Target, Immunity protein 26 from Bacteroidota: MGRLSDFFPEGIKQEIANFNLEIGNVIKCFTSHTNPPKEKRFVILGINDEGNYVGSVFINTNVNFNIINSQELLELQYPIKNQANDYLDHDSFIDCSELFEFDRQSLYDLLMKEPERALGKVLPEDLEKLFTLVKSSPIIEPKILKEYKLN

Starting nanobody: EVQLVESGGGLVRAGGSLRLSCAASLRIPLDYFNMVGWFRQDPGKEREFVAAIVVRLGHPSYPDSVKGRFTISKDNARNAVYLQMNNLKPEDTAVYYCAVGRNGSLDLDAFNYWGQGTQVTVSS

The two are predicted to dock like this:
Amino acid sequence: MGRLSDFFPEGIKQEIANFNLEIGNVIKCFTSHTNPPKEKRFVILGINDEGNYVGSVFINTNVNFNIINSQELLELQYPIKNQANDYLDHDSFIDCSELFEFDRQSLYDLLMKEPERALGKVLPEDLEKLFTLVKSSPIIEPKILKEYKLN
Amino acid sequence: EVQLVESGGGLVRAGGSLRLSCAASLRIPLDYFNMVGWFRQDPGKEREFVAAIVVRLGHPSYPDSVKGRFTISKDNARNAVYLQMNNLKPEDTAVYYCAVGRNGSLDLDAFNYWGQGTQVTVSS
């Protein structure tokens, strides 16, 4: 079979990349936000005023209890089941204790090249719970929350 | 869980028409999927792309073999996808599958969920 992508104009591919970077989308990308750098799944929760950065929360298969070692931090781990959420490989936890920035243009360029890295949106009920956890966080700096309209 | 159920297949004479339906039995709204498509397959052959629609944009794509004869459409309210097949030819005889996928790929690996298929037979 020829490539299905050959049947889509470049303008359609551009539109897809743009809407796959909207709030609620899960992206898989190699990131230096971790040490060592590695492939991570994250959920976009906010976009800054200039529109050039997205604020995101990471998805982890396991909670690292050496780092997540207080009730406060543990309450910011949102459990998410693989069965209803095909952007996951395993039952996982979304870590709402920290918001990470990604350059939007870099993600767009990645999705134009490797569009399969856009894994779809979280369900509406999960998104609302993620907003609640992040907005109420006593840990994330208030200026960061305000920057991404998560205050 | 996503389940897809095709219907509307059957036997038809060349030149005739059929309308296939694909009903999604799911909690997830259709507009949460990236692509919906129709594929067909003869025994022992690879699946052949027949029609696809990028759900968010509502724009369909077709290979030349069916362009102008087949029309894909969706109904978000019913969580349903349709394939209108006109001017059918014996070469269109196959098992037809609907498929959906959530990732952003524009290739076959975009489709994570497949129906069981419905037989279309076009007699000369």

The site combined a hydrophobic patch on the target (Leu4, Phe7, Phe8, Ile12, Ile16, Phe19) with its Asp86 and its stretch from Glu116 to Glu125. The binder's CDR2 lay on the patch, while CDR1 and CDR3 reached both regions. Numbering is sequential along each chain, not by an antibody scheme. All structures and outcomes were computed rather than measured.

In round 1, Arg102→Leu with Gly104→Tyr in CDR3 diminished predicted binding relative to the starting design. Leu102 gave up a salt bridge to target Asp86. Tyr104 lay against target Ile16, Phe19 and Asn20 but lacked glycine's backbone hydrogen bond to target Ala118. The starting design remained the current lead.

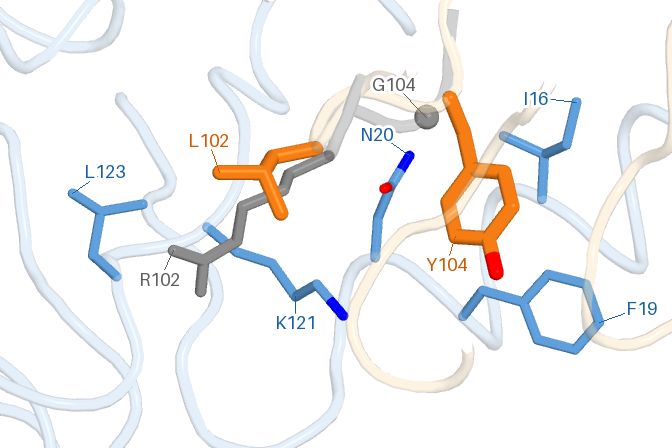
Arg102→Leu and Gly104→Tyr near target Phe19 and Lys121, with the old binder overlaid on the new pose (old side chains gray, new orange, target blue). The close-ups each come from a single predicted structure, whose polar contacts are dashed; some don't hold up in repeat predictions, and the text doesn't count them.

Following His59→Tyr in round 2, the target was predicted to be bound better. This CDR2 histidine had touched target Ile12, whereas tyrosine also reached Phe8 and Pro9. The larger ring probably covered more of the hydrophobic patch, and the edit was kept.

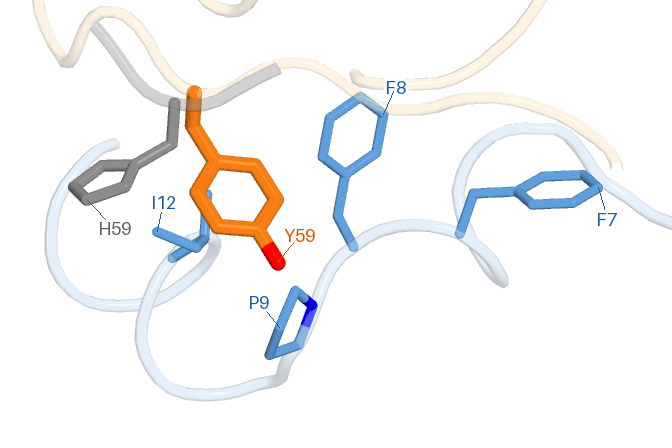
His59→Tyr beside target Phe7, Phe8, Pro9 and Ile12.

The round 3 variant, with Arg56→Leu, Ser61→Glu and Gly104→Thr, showed much poorer modelled binding. CDR2 lost Arg56's salt bridge to target Glu22 and Ser61's hydrogen bond to the target Phe7 backbone. Thr104 bonded to target Asn20 instead of Ala118. Any of these changes could have mattered.

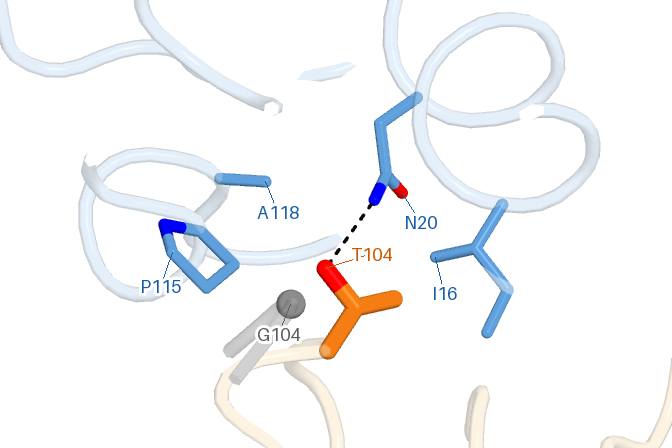
Gly104→Thr among target Ile16, Asn20 and Ala118.

According to the prediction, Leu57→Asn with Ser105→Ile made the binder worse at holding the target in round 4. In CDR2, Asn57 traded packing against target Ile12, Glu15 and Ile16 for a hydrogen bond to Glu15, plausibly a poor exchange on a greasy surface. In CDR3, Ile105 touched target Glu116 as serine had.

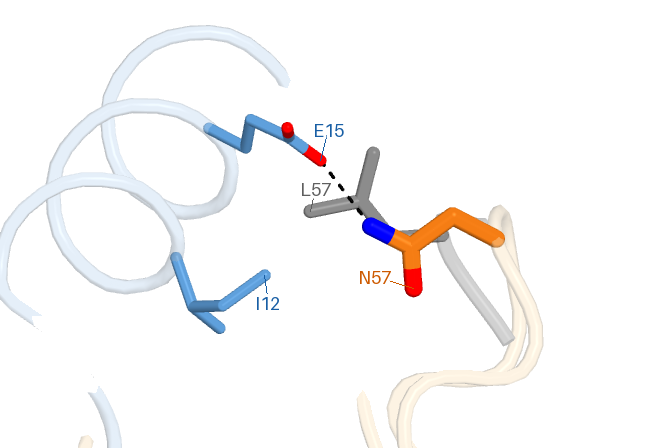
Leu57→Asn near target Ile12 and Glu15, with the old binder overlaid.

Judged against the current lead, Gly104→Tyr, Ser105→Thr and Leu106→Ile conferred weaker predicted binding in round 5. The pose shifted. Tyr104's backbone bonded to target Leu4 rather than Ala118, Thr105 turned to target Gly2, and residue 106 left target Ser5, Phe8 and Lys13 for Met1 and Leu4. The loop had apparently lost its seating.

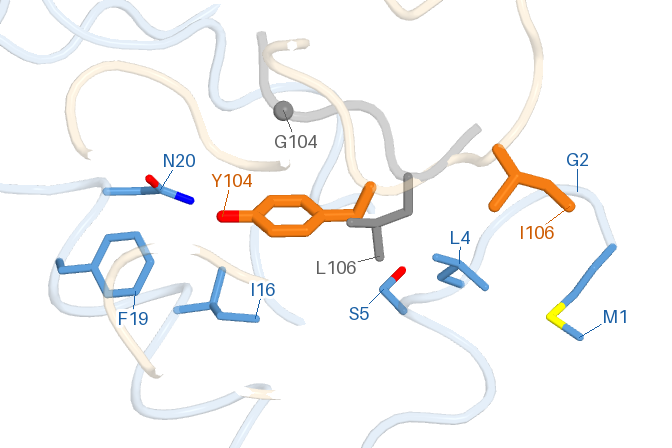
Gly104→Tyr and Leu106→Ile near target Met1, Leu4 and Ile16, with the old binder overlaid.

After Asn103→Thr and Leu108→Phe in round 6, the target was expected to be held more tightly. Both CDR3 positions had only grazed it. Now Thr103 rested on target Leu119 and Phe108 on target Arg3 and Leu4, which may have outweighed binder Asp107's lost contacts there. Both edits were carried forward, their separate contributions unknown.

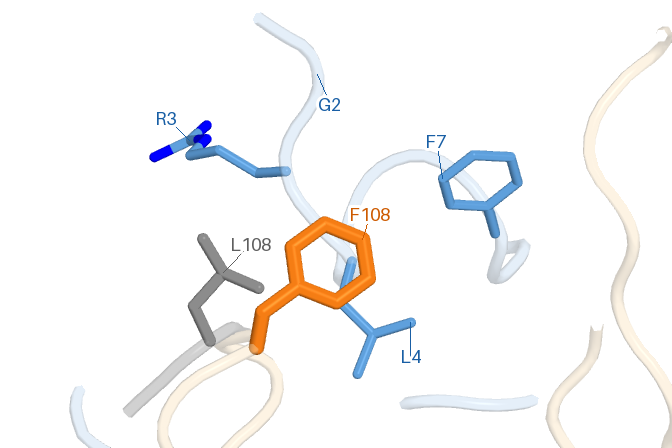
Leu108→Phe beside target Arg3, Leu4 and Phe7.

The round 7 variant, with Arg56→Tyr, Ser61→Tyr and Phe108→Trp, showed far poorer computed binding. Trp108 spread across the target's N-terminus, but CDR2 again lost its polar links to target Glu22 and Phe7, and binder Tyr59 slipped off target Phe8 and Pro9. Extra aromatic surface apparently could not compensate.

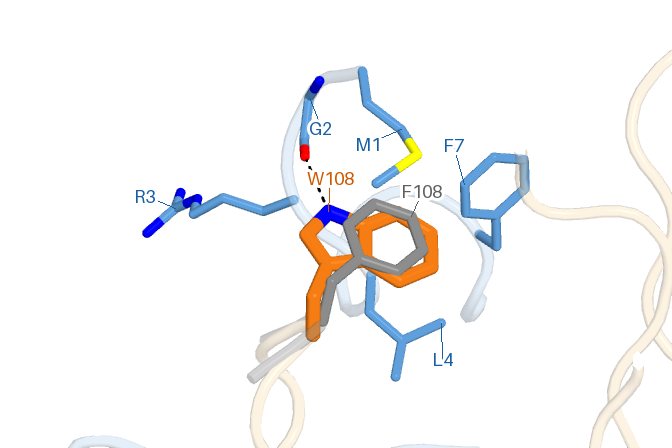
Phe108→Trp beside target Met1 through Leu4 and Phe7.

In round 8, Thr103→Tyr was predicted to make the binder much worse at holding the target. Tyrosine touched target Leu119 just as threonine had, so the contacts did not explain the drop.

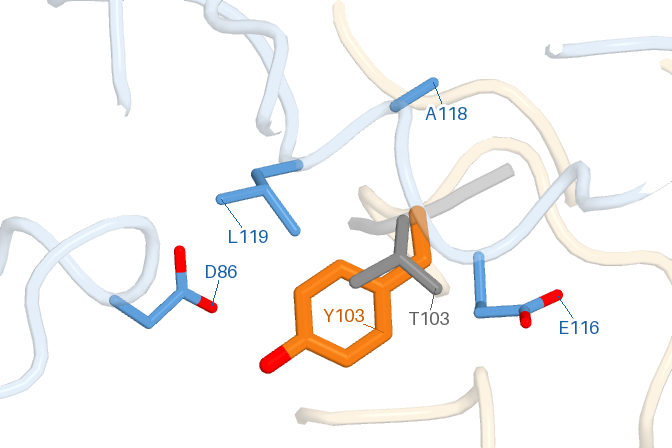
Thr103→Tyr near target Glu116, Ala118 and Leu119.

Compared with the current lead, Tyr32→Leu with Gly104→Leu reduced modelled binding in round 9. In CDR1, Tyr32 had lain along target Lys121 through Pro124, whereas leucine found no lasting partner. Leu104 reached target Ile16, Phe19 and Asn20 but lost the Ala118 bond, and binder Arg56 lost its salt bridge.

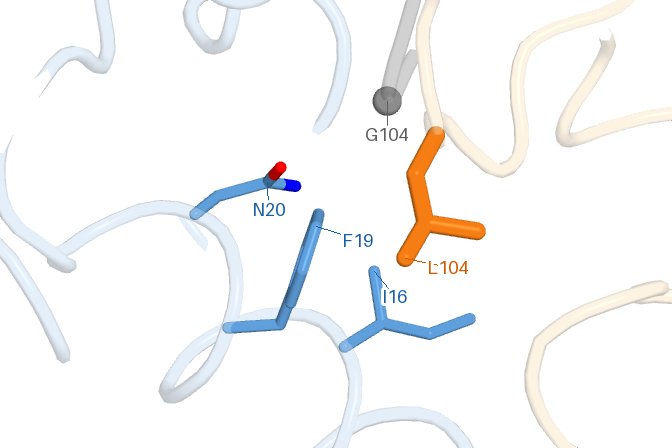
Gly104→Leu near target Ile16, Phe19 and Asn20, with the old binder overlaid.

Following Asn34→Glu, Thr103→Gly and Phe108→Ile in round 10, the target was predicted to be bound less well. CDR1 residue 34 remained marginal to the interface. Gly103 had no side chain to rest on target Leu119, and Ile108 lost hold of target Arg3 and Leu4, undoing the packing those positions gained in round 6.

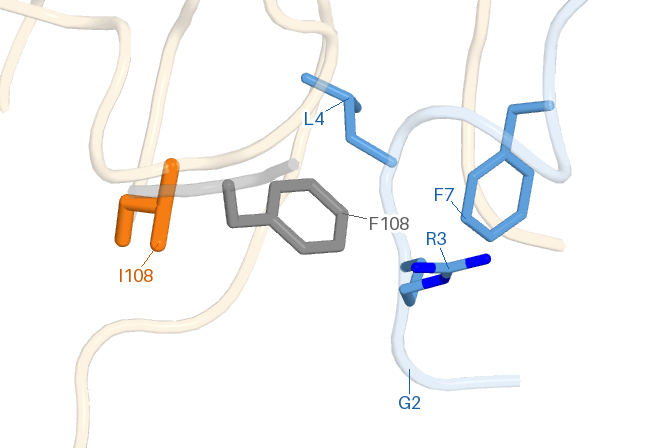
Phe108→Ile near target Arg3, Leu4 and Phe7.

The round 11 variant, with Ile28→Met and Arg102→Trp, showed much weaker predicted binding. Met28 in CDR1 settled against target Leu123. Trp102 touched target Asp86 and Gly120, without arginine's salt bridge or its bond to the target Lys121 backbone. The rigid ring may have fitted this polar spot badly, though neither edit was tested alone.

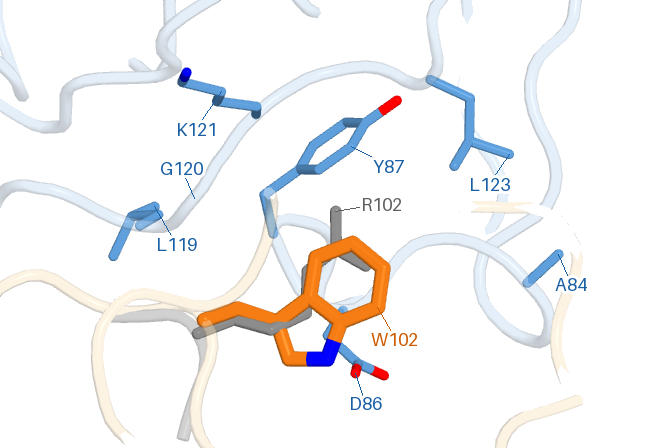
Arg102→Trp among target Asp86, Gly120 and Lys121.

According to the prediction, Gly104→Thr alone made the binder far worse at holding the target in round 12. Threonine gained a hydrogen bond to target Asn20, but the backbone bond to target Ala118 disappeared, as did binder Arg102's bond to target Lys121. Glycine's small size and backbone freedom probably let the loop approach closely.

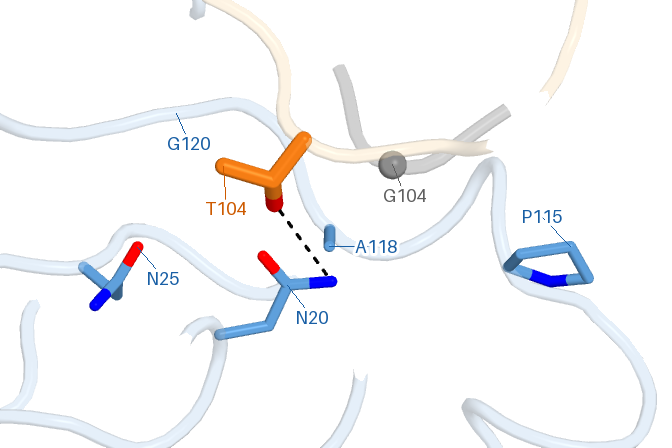
Gly104→Thr near target Asn20, Ala118 and Gly120.

Judged against the current lead, Thr103→Trp with Gly104→Met greatly diminished computed binding in round 13. Trp103 spread over target Asn85 through Tyr87, Leu119 and Gly120, while Met104 met target Phe19 and Asn20. Yet the bond to target Ala118 vanished, along with hydrogen bonds from binder Arg102 and Tyr113, suggesting that bulk had displaced useful polar contacts.

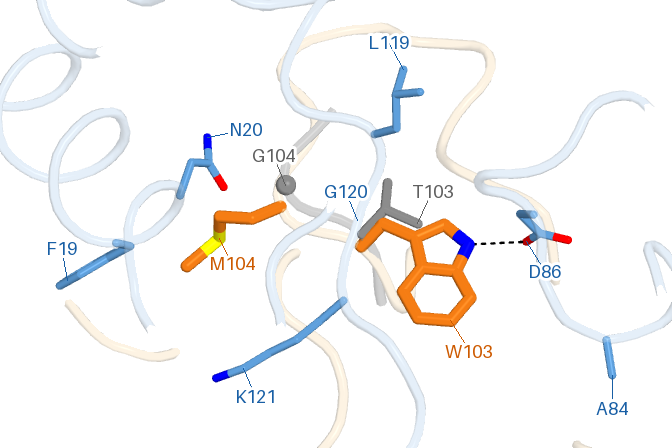
Thr103→Trp and Gly104→Met near target Phe19, Asp86 and Leu119, with the old binder overlaid.

After Arg102→Leu and Asn112→Ala in round 14, the target was expected to be bound about as well as by the current lead, which stayed in place. Leu102 touched target Asp86 without a salt bridge, and CDR3 residue 112 lost only a glancing contact. The bridge therefore looked dispensable, casting suspicion on Gly104→Tyr in round 1.

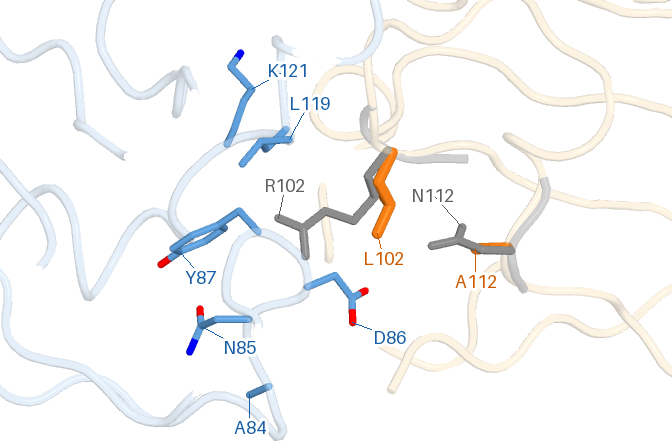
Arg102→Leu and Asn112→Ala near target Asp86, Tyr87 and Lys121.

The Thr103→Ile variant of round 15 showed much poorer modelled binding. Isoleucine only brushed target Leu119, where threonine had packed. Together with round 8, this suggested that the position suited a small polar side chain, although no hydrogen bond from threonine to the target accounted for that.

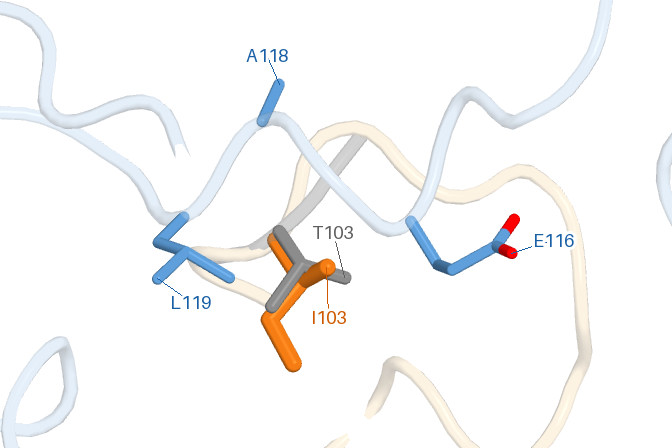
Thr103→Ile beside target Glu116, Ala118 and Leu119.

In round 16, Val54→Glu, Gly104→Met and Asn112→Tyr were predicted to loosen the binder's hold greatly. Glu54 put a charge against hydrophobic target Phe8 and Ile16, probably at a cost. Met104 left target Ala118 for the region around Ser5, and binder Arg56 lost its salt bridge, although Tyr112 gained packing against target Asp86.

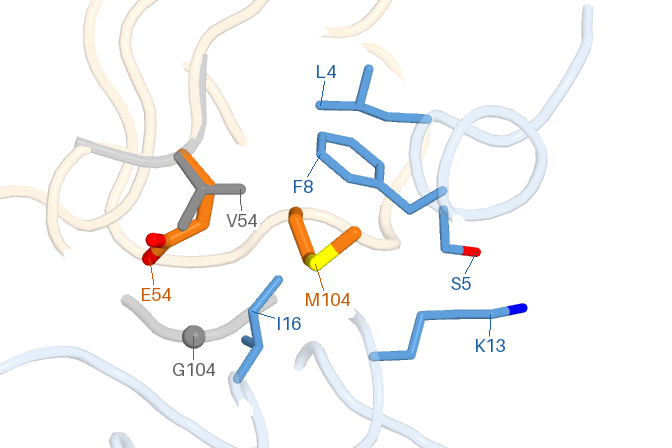
Gly104→Met and Val54→Glu near target Ser5, Phe8 and Ile16.

Judged against the current lead, Val55→Pro, Gly101→Ile and Asp107→Glu conferred improved predicted binding in round 17 and were kept. Pro55 in CDR2 made no lasting contact, and Ile101 and Glu107 in CDR3 merely skimmed target Leu4. Elsewhere, binder Asn34 gained a hydrogen bond to target Asn20. Direct contacts explained little, though proline and the loss of a glycine may have stiffened the loops.

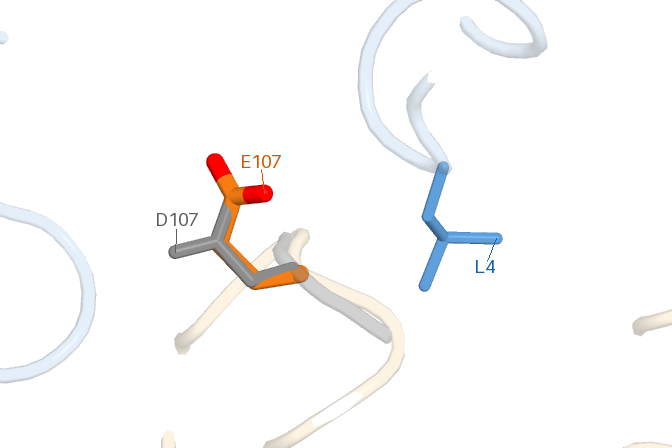
Asp107→Glu beside target Leu4.

The best design thus carried Val55→Pro, His59→Tyr, Gly101→Ile, Asn103→Thr, Asp107→Glu and Leu108→Phe. Its interface was confidently modelled, and its predicted binding was far better than at the start.

Final nanobody: EVQLVESGGGLVRAGGSLRLSCAASLRIPLDYFNMVGWFRQDPGKEREFVAAIVPRLGYPSYPDSVKGRFTISKDNARNAVYLQMNNLKPEDTAVYYCAVIRTGSLEFDAFNYWGQGTQVTVSS

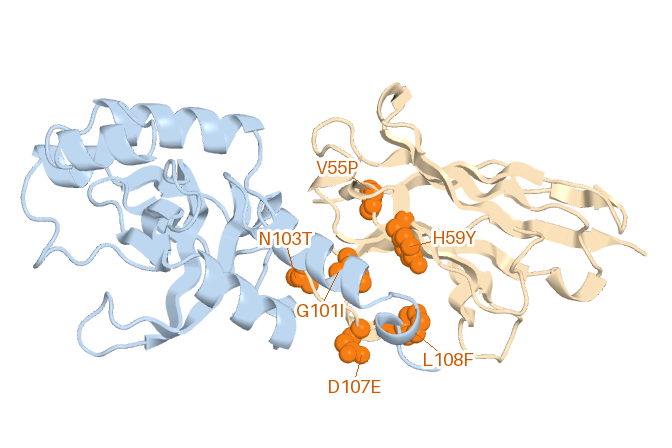
The final complex, with the target pale blue, the binder pale orange and side chains that differ from the start as orange spheres.

Overall, the predictions favored covering the target's hydrophobic patch with nonpolar and aromatic binder residues: Met35, Phe49, Val54, Leu57, Tyr59, Phe108 and Phe111. Of these, only Tyr59 had its benefit isolated. The favored designs also kept binder Tyr32 along target Lys121 to Pro124, a positive Arg56 opposite target Glu22, and a small hydrogen-bond donor, Ser61, at the target Phe7 backbone.

In CDR3, they favored small, polar Thr103 and above all Gly104, whose every replacement lost the backbone bond to target Ala118. Binder Leu106 and Tyr113 added hydrogen bonds to target Ser5 and Asp86, while position 102 appeared to accept arginine or leucine. The predictions argued against any side chain at 104 or a larger hydrophobic one at 103 and, less certainly because the edits came in groups, against polar residues at 54 and 57 or giving up the polar links at 56 and 61.